# Mutating a nanobody against a CAP-Gly domain

A proline, its rigid ring flanked by a glutamate and a lysine, stands out among the loops of this target, a CAP-Gly domain-containing protein from Protostomia. The binder is a nanobody that meets this surface mainly through its CDR2 and CDR3 loops.

Target sequence: MSGQGSKAGTLKYRGTTEFAPGDWCGVELDEPVGKNDGSVEGVRYFKCEPKFGLFAPAHKLSKSPSSRRPSTMSDPPAAWICP

Starting nanobody: QVQLQESGGGLVQAGGSLRLSCAASGSPVSLYTLGWYRQAPGKQRELVAVIAGTSTKYADSVKGRFTISRDNAKNTVYLQMDSLRPEDTAVYYCNADSQVDDGPEYWGQGTQVTVSS

The two are predicted to dock like this:
């Protein structure tokens, strides 16, 4: 479905990784639609339950939209959205 | 290309035990998030157990009765099923999913488990 390309979660890791070059973010997702437990190929970046961890290049992440009105930011801490 | 072959299913009386095996070829199981799913007739396939890295997770209906494990030397993943109930009757499938985005996912052909009362 076209609208579900986004996966919401909490940023748990930012930096380089051993599995690919570049700047990466590790996210613990709100639902078990991820790929891992915070580790990849034996290297631990963060810890979560299986299928809740996901890595994406840092440039593809964005904070979840929290404003439905300008300047009325009262939501809980923003979740990060992966593509 | 990973190929997965389940074995160990069969007919067992309620309260009994079975151990399912899933032999993998083509790639080490250590590179994948490994899981067991099941599908009863007329129902959707559901997650039973998953092992990723050093972490495991179980469906609530099987906690305390089923144990997933992995043997990297034999390239095999197991599901030990104890205290079986008739409601555990299903086809059980082995799954290997990539640990990073956009990687492939593989499924076995399934093994039937039937628990008689």
């Amino acid at each position: 479905m076209s609208g579900q390309g986004s996966k919401a979660g909490t940023l748990k890791y930012r930096g380089t990784t051993e599995f690919a070059p570049g700047d990466w973010c590790g996210v613990e997702l709100d639902e078990p639609v991820g790929k891992n437990d915070g580790s990849v190929e034996g290297v631990r970046y963060f810890k979560c339950e299986p299928k809740f961890g996901l890595f994406a290049p840092a440039h593809k992440l964005s904070k979840s939209p929290s404003s439905r009105r300008p300047s009325t930011m009262s939501d809980p801490p923003a979740a990060w959205i992966c593509p | 290309q990973v190929q997965l072959q389940e074995s160990g299913g069969g007919l067992v009386q309620a309260g009994g035990s079975l151990r399912l095996s899933c032999a993998a070829s083509g790639s080490p199981v250590s590179l994948y998030t490994l899981g067991w799913y099941r599908q009863a007739p007329g129902k959707q396939r559901e997650l039973v157990a998953v092992i990723a890295g050093t972490s495991t997770k179980y469906a609530d209906s099987v906690k305390g009765r089923f144990t997933i494990s992995r043997d990297n030397a034999k390239n095999t993943v197991y599901l030990q099923m104890d205290s079986l109930r008739p409601e555990d009757t299903a086809v059980y499938y082995c799954n290997a999913d990539s640990q990073v985005d956009d990687g492939p996912e593989y499924w076995g052909q399934g093994t039937q488990v039937t628990v008689s009362s």

Nothing here is measured in a lab: structures and outcomes alike are computed. Each mutant is compared with the parent sequence, meaning the best design so far. Residues are numbered sequentially along each chain, not by an antibody scheme.

1. Does Asp101Leu make this binder stickier to the target? Prediction: yes, stickier. In CDR3, the aspartate only grazes the target's Lys35, whereas leucine rests against the target's Leu54 and Ala56. The gain probably comes from matching a nonpolar side chain to a nonpolar patch. Leu101 joins the parent sequence.

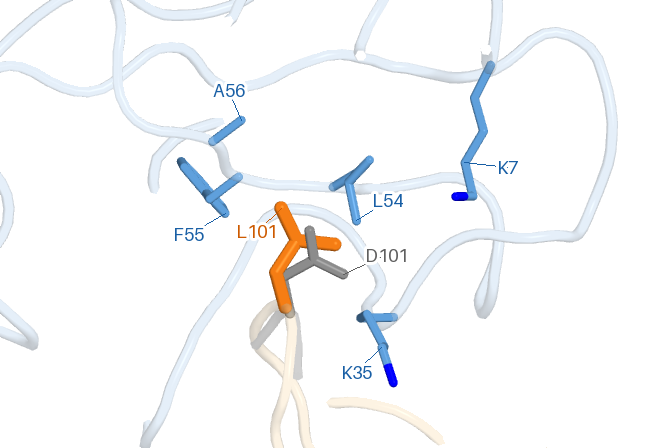
Asp101Leu, with the old side chain in gray, the new one in orange, and target residues including Lys35, Leu54 and Ala56 in blue. Each close-up shows one of several predicted models, with close polar atoms joined by dashes; some don't hold up in repeat predictions, and the text doesn't count them.

2. Weaker or stronger: the binder with Val100Phe? Prediction: much weaker. This CDR3 valine nestles against the target's Phe19 and Val40. Phenylalanine keeps both partners and also reaches Glu41, so the trouble may be a ring too bulky for the space.

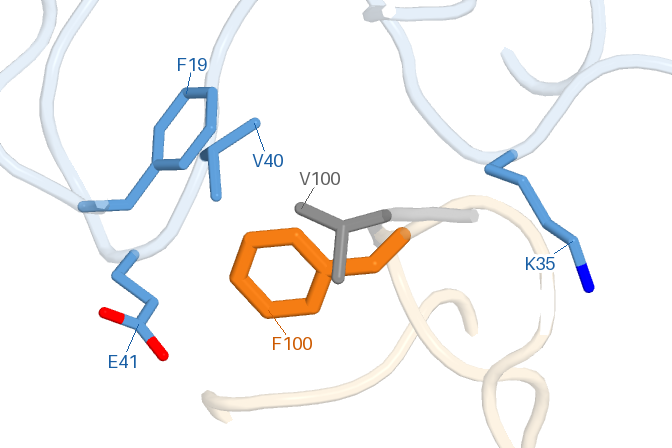
Val100Phe beside the target's Phe19, Val40 and Glu41.

3. Does the Ser98Lys mutant hold on to the target more tightly? Prediction: seemingly not; its grip loosens sharply. Both side chains merely brush the target's Lys35 from CDR3, but the binder's Thr54 loses its backbone hydrogen bond to the target's Asp37. Repulsion between the two lysines may contribute.

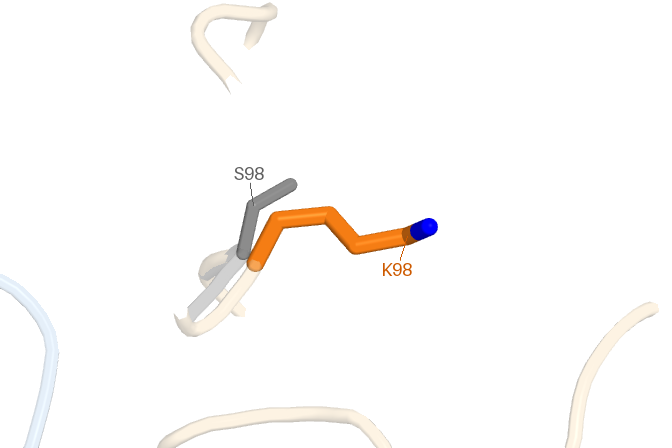
Ser98Lys, with no target residue close enough to be drawn.

4. Does Gln99Arg make the binder stickier? Prediction: no, far less sticky. From CDR3, glutamine lies against the target's Val40 and makes backbone-mediated hydrogen bonds with its Asn36 and Glu41. Arginine cannot be placed reliably, so its contacts are unknown, but it plausibly disrupts this close fit.

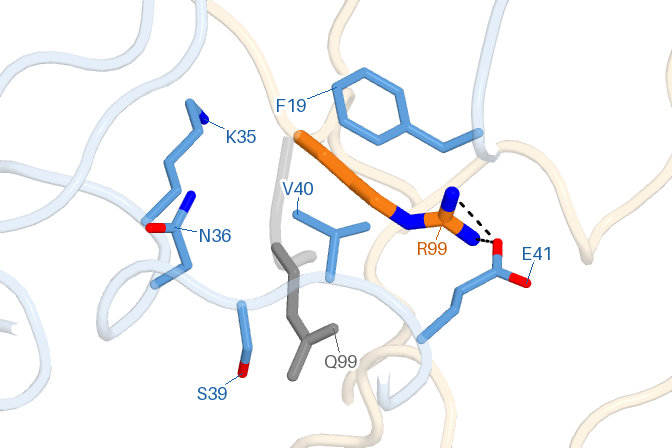
Gln99Arg near the target's Asn36, Val40 and Glu41.

5. Is the binder weaker or stronger with Thr54Asp? Prediction: stronger. The CDR2 threonine hydrogen-bonds to the target's Arg44 and, through the backbone, Asp37, while aspartate hardly reaches either. These contacts do not explain the gain, though a negative charge near Arg44 could. Asp54 is carried forward.

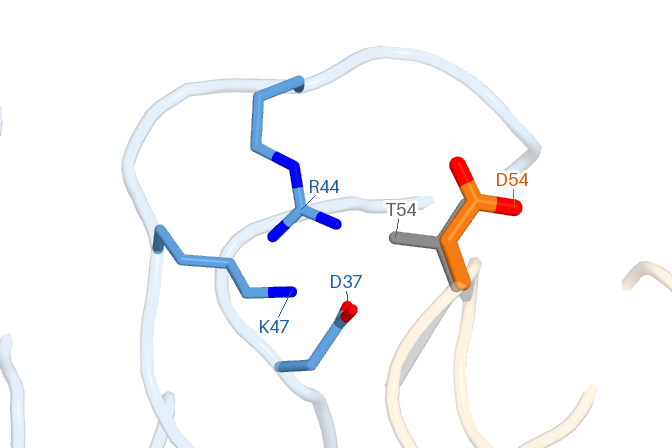
Thr54Asp with the target's Asp37, Arg44 and Lys47.

6. Does the Ser55Asn mutant hold on more tightly? Prediction: seemingly not; its grip stays similar. Like serine, asparagine at this CDR2 position hydrogen-bonds to the target's Asp37 and touches its Pro50. A bond to the target's Lys47 disappears, perhaps offset by a new backbone bond from the binder's Asp54 to Asp37. The parent sequence keeps serine.

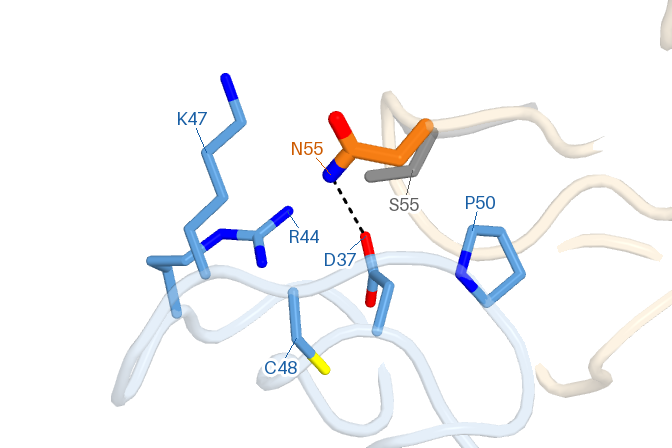
Ser55Asn alongside the target's Asp37, Lys47 and Pro50.

7. Do Ser55Gly and Lys57Leu together make the binder stickier? Prediction: yes, stickier. In CDR2, glycine gives up serine's hydrogen bonds to the target's Asp37 and Lys47. Leucine forfeits a salt bridge to the target's Glu49, but stays against Pro50 and Phe52 and adds Lys51. Better nonpolar packing or a more flexible loop could be responsible, and neither mutation can be credited alone. Both enter the parent sequence.

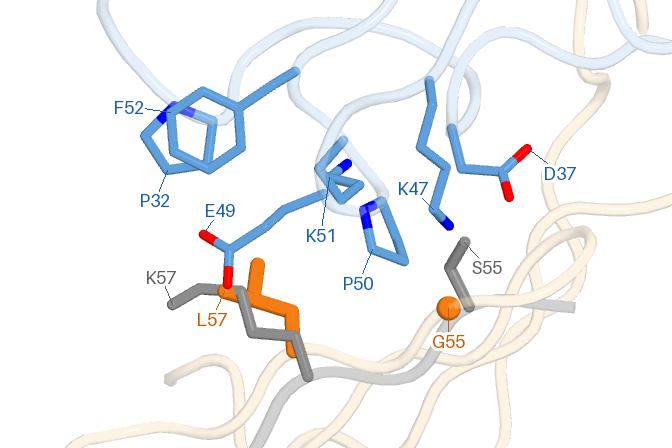
Ser55Gly and Lys57Leu with the target's Asp37, Glu49, Pro50, Lys51 and Phe52.

8. Weaker or stronger: the binder with Ala52Asn? Prediction: weaker. This CDR2 alanine contacts just the target's Pro50, while asparagine also reaches Asn36 and bonds to the backbone of Asp37. However, the binder's Asp54 loses its backbone bond to Asp37 and the salt bridge it now makes with the target's Arg44. The larger residue may displace its neighbor.

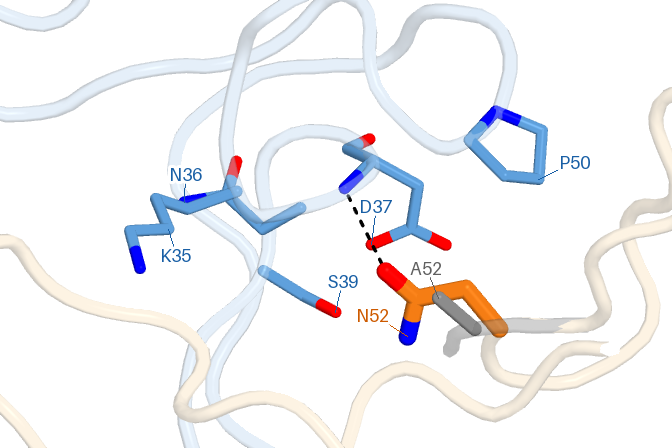
Ala52Asn beside the target's Asn36, Asp37 and Pro50.

9. Does the mutant with Gly55Leu and Ser98Phe hold on more tightly? Prediction: seemingly not; its grip loosens greatly. The CDR2 glycine skims the target's Asp37, Lys47 and Pro50, and the CDR3 serine skims its Lys35. Neither replacement has a trustworthy modelled position. Added bulk is a possible cause, at either site or both.

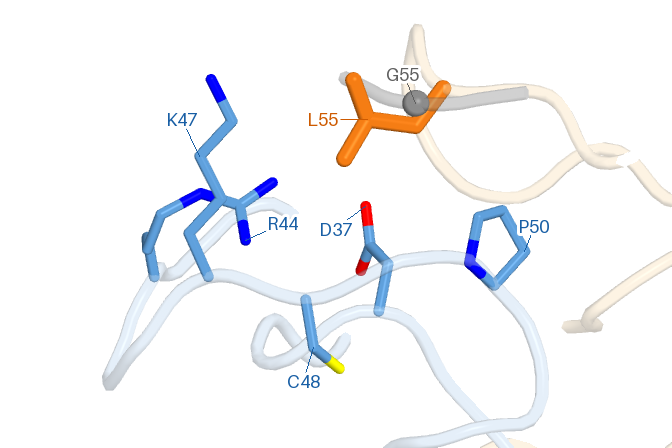
Gly55Leu near the target's Asp37, Lys47 and Pro50.

10. Does Asp54Glu make the binder stickier? Prediction: no, about equally sticky. Glutamate retains the backbone hydrogen bond to the target's Asp37 but lacks the salt bridge to its Arg44. This suggests that negative charge in the area matters more than an exact pairing. Asp54 stays.

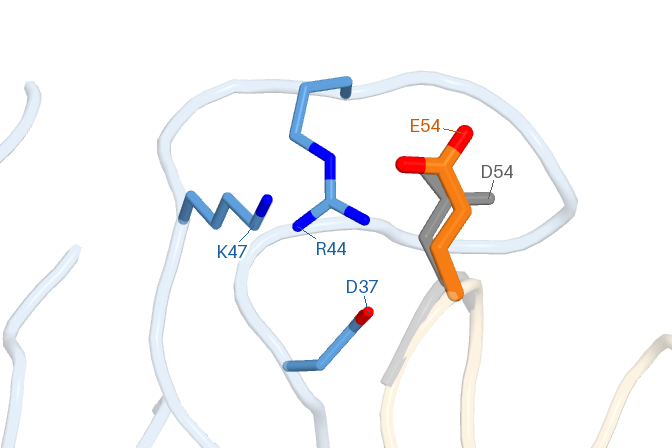
Asp54Glu with the target's Asp37, Arg44 and Lys47.

11. Is the binder weaker or stronger with Gly55Lys? Prediction: much weaker. Lysine presses against the target's Asp37 and Pro50, which glycine scarcely meets. Despite gains elsewhere, the binder's Asp54 loses its bond to Asp37, and its Leu57 leaves the target's Lys51. A long, positive side chain may sit poorly near the target's Lys47.

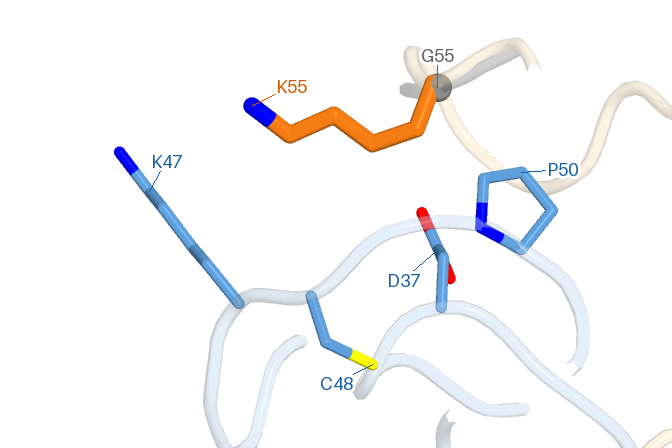
Gly55Lys alongside the target's Asp37, Lys47 and Pro50.

12. Does the Val50Tyr mutant hold the target more tightly? Prediction: seemingly not; its grip is far looser. At the start of CDR2, valine touches the target's Pro50 and Lys51. Tyrosine keeps only Lys51, which the binder's Leu57 no longer contacts. The large ring probably spoils the fit around the proline.

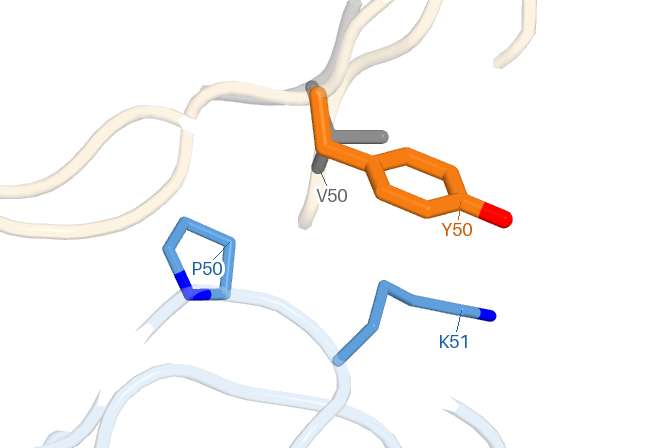
Val50Tyr beside the target's Pro50 and Lys51.

13. Do Ala52Phe and Leu101Gly make the binder stickier? Prediction: no, far less sticky. Phenylalanine spreads beyond the target's Pro50 to Asn36, Asp37 and Ser39, while the binder's Val50 loses that proline. Glycine trades leucine's contact with the target's Leu54 for a backbone bond to its Lys35. Crowding in CDR2, lost packing in CDR3, or both could be to blame.

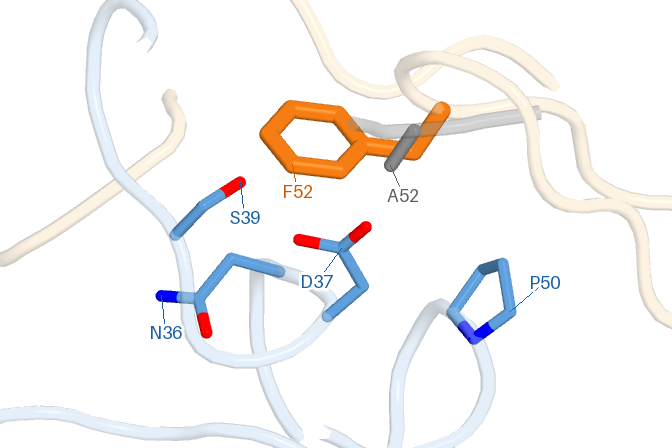
Ala52Phe with the target's Asn36, Asp37, Ser39 and Pro50.

14. Weaker or stronger: the binder with Asp54Gln and Leu57Phe? Prediction: weaker. Neutral glutamine loses aspartate's links to the target's Asp37 and Arg44. Phenylalanine keeps the target's Phe52 but shifts from Pro50 and Lys51 to Pro32 and Glu49. Either change could account for the decline.

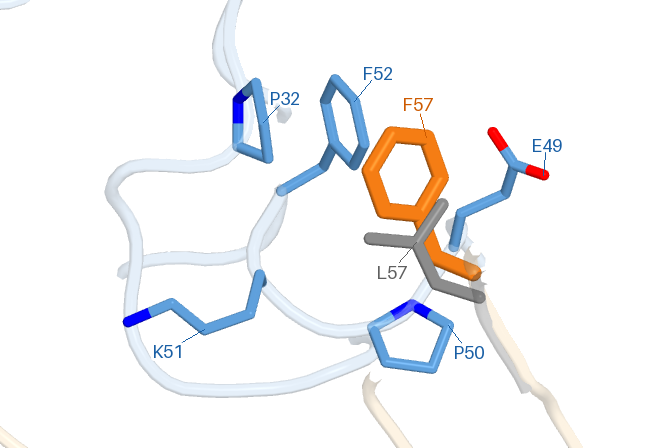
Leu57Phe near the target's Pro32, Glu49, Pro50, Lys51 and Phe52.

15. Does the Gly53Ser mutant hold on more tightly? Prediction: seemingly not; its grip loosens. This CDR2 glycine only brushes the target's Asp37 and Ser39, and serine hydrogen-bonds to both. Meanwhile, the binder's Leu101 slips off the target's Leu54. The loop may need a backbone shape that glycine adopts more easily.

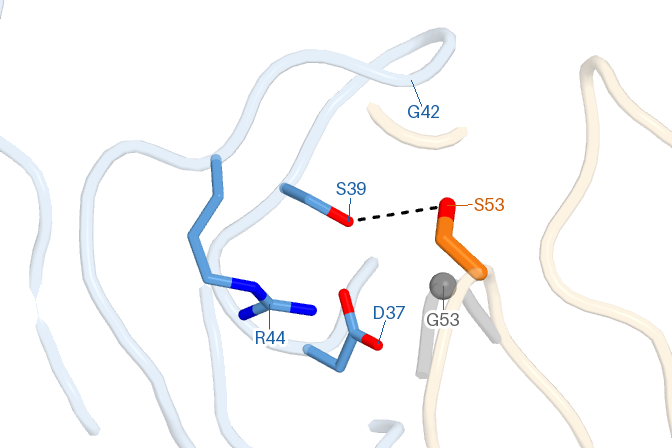
Gly53Ser beside the target's Asp37 and Ser39.

16. Does Leu57Arg make the binder stickier? Prediction: no, about equally sticky. Arginine keeps the target's Pro50 and Phe52, swaps Lys51 for Pro32, and hydrogen-bonds to the Pro50 backbone. Its hydrocarbon stem may stand in for leucine. The parent sequence retains Leu57.

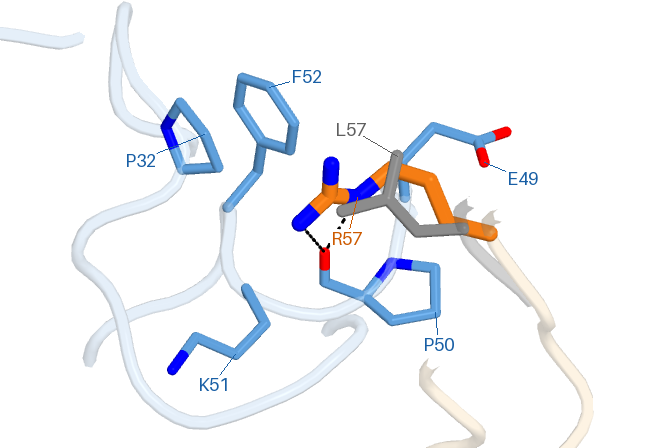
Leu57Arg with the target's Pro32, Pro50, Lys51 and Phe52.

17. Is the binder weaker or stronger with Gly53Asn? Prediction: weaker. Asparagine makes hydrogen bonds to the target's Asp37 and Ser39 that glycine lacks, but the binder's Leu57 loses the target's Lys51. As with serine, the new bonds may not repay a change in loop shape.

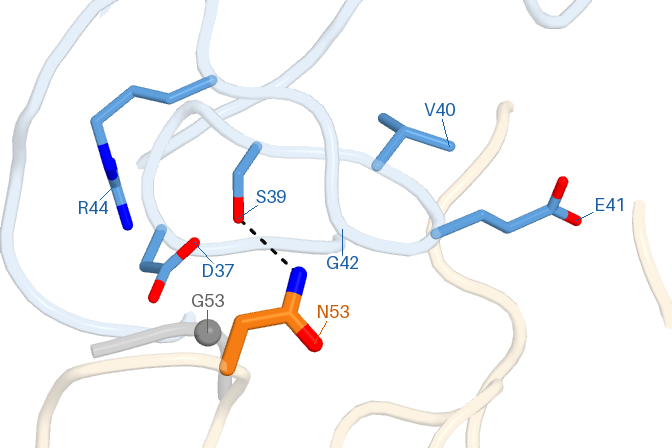
Gly53Asn alongside the target's Asp37, Ser39 and Arg44.

The best design is mutant 7, which carries Thr54Asp, Ser55Gly, Lys57Leu and Asp101Leu. It is predicted to bind far better than the starting nanobody, with a confidently modelled interface.

Final sequence: QVQLQESGGGLVQAGGSLRLSCAASGSPVSLYTLGWYRQAPGKQRELVAVIAGDGTLYADSVKGRFTISRDNAKNTVYLQMDSLRPEDTAVYYCNADSQVLDGPEYWGQGTQVTVSS

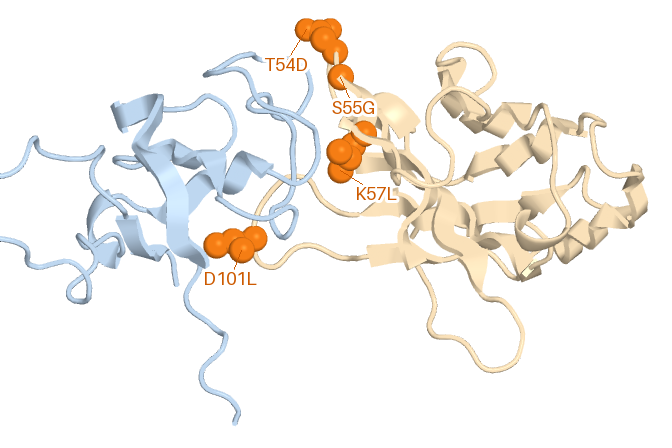
The whole final complex, with the target in pale blue, the binder in pale orange, and side chains that differ from the start as orange spheres.

For this target, the predictions favor modestly sized nonpolar side chains on three patches. The binder's Val50, Ala52 and Leu57 gather around the target's Pro50, although arginine also serves at 57. The binder's Val100 covers the target's Phe19 and Val40, and its Leu101 meets the target's Leu54. Around these, the predictions favor an acidic residue at binder position 54 near the target's Arg44, a hydrogen-bonding glutamine at 99, and glycine at 53. The binder's Thr33 and Asp97 engage the target's Lys35, and its Leu31 touches the target's Glu41, but these positions are untested.

The changes to avoid, by the same predictions, are aromatic rings at binder positions 50 and 100, lysine at 55 or 98, arginine at 99, and larger residues at 52 and 53. Extra contacts alone are a poor guide here, since several mutants gain them at one position and lose others elsewhere.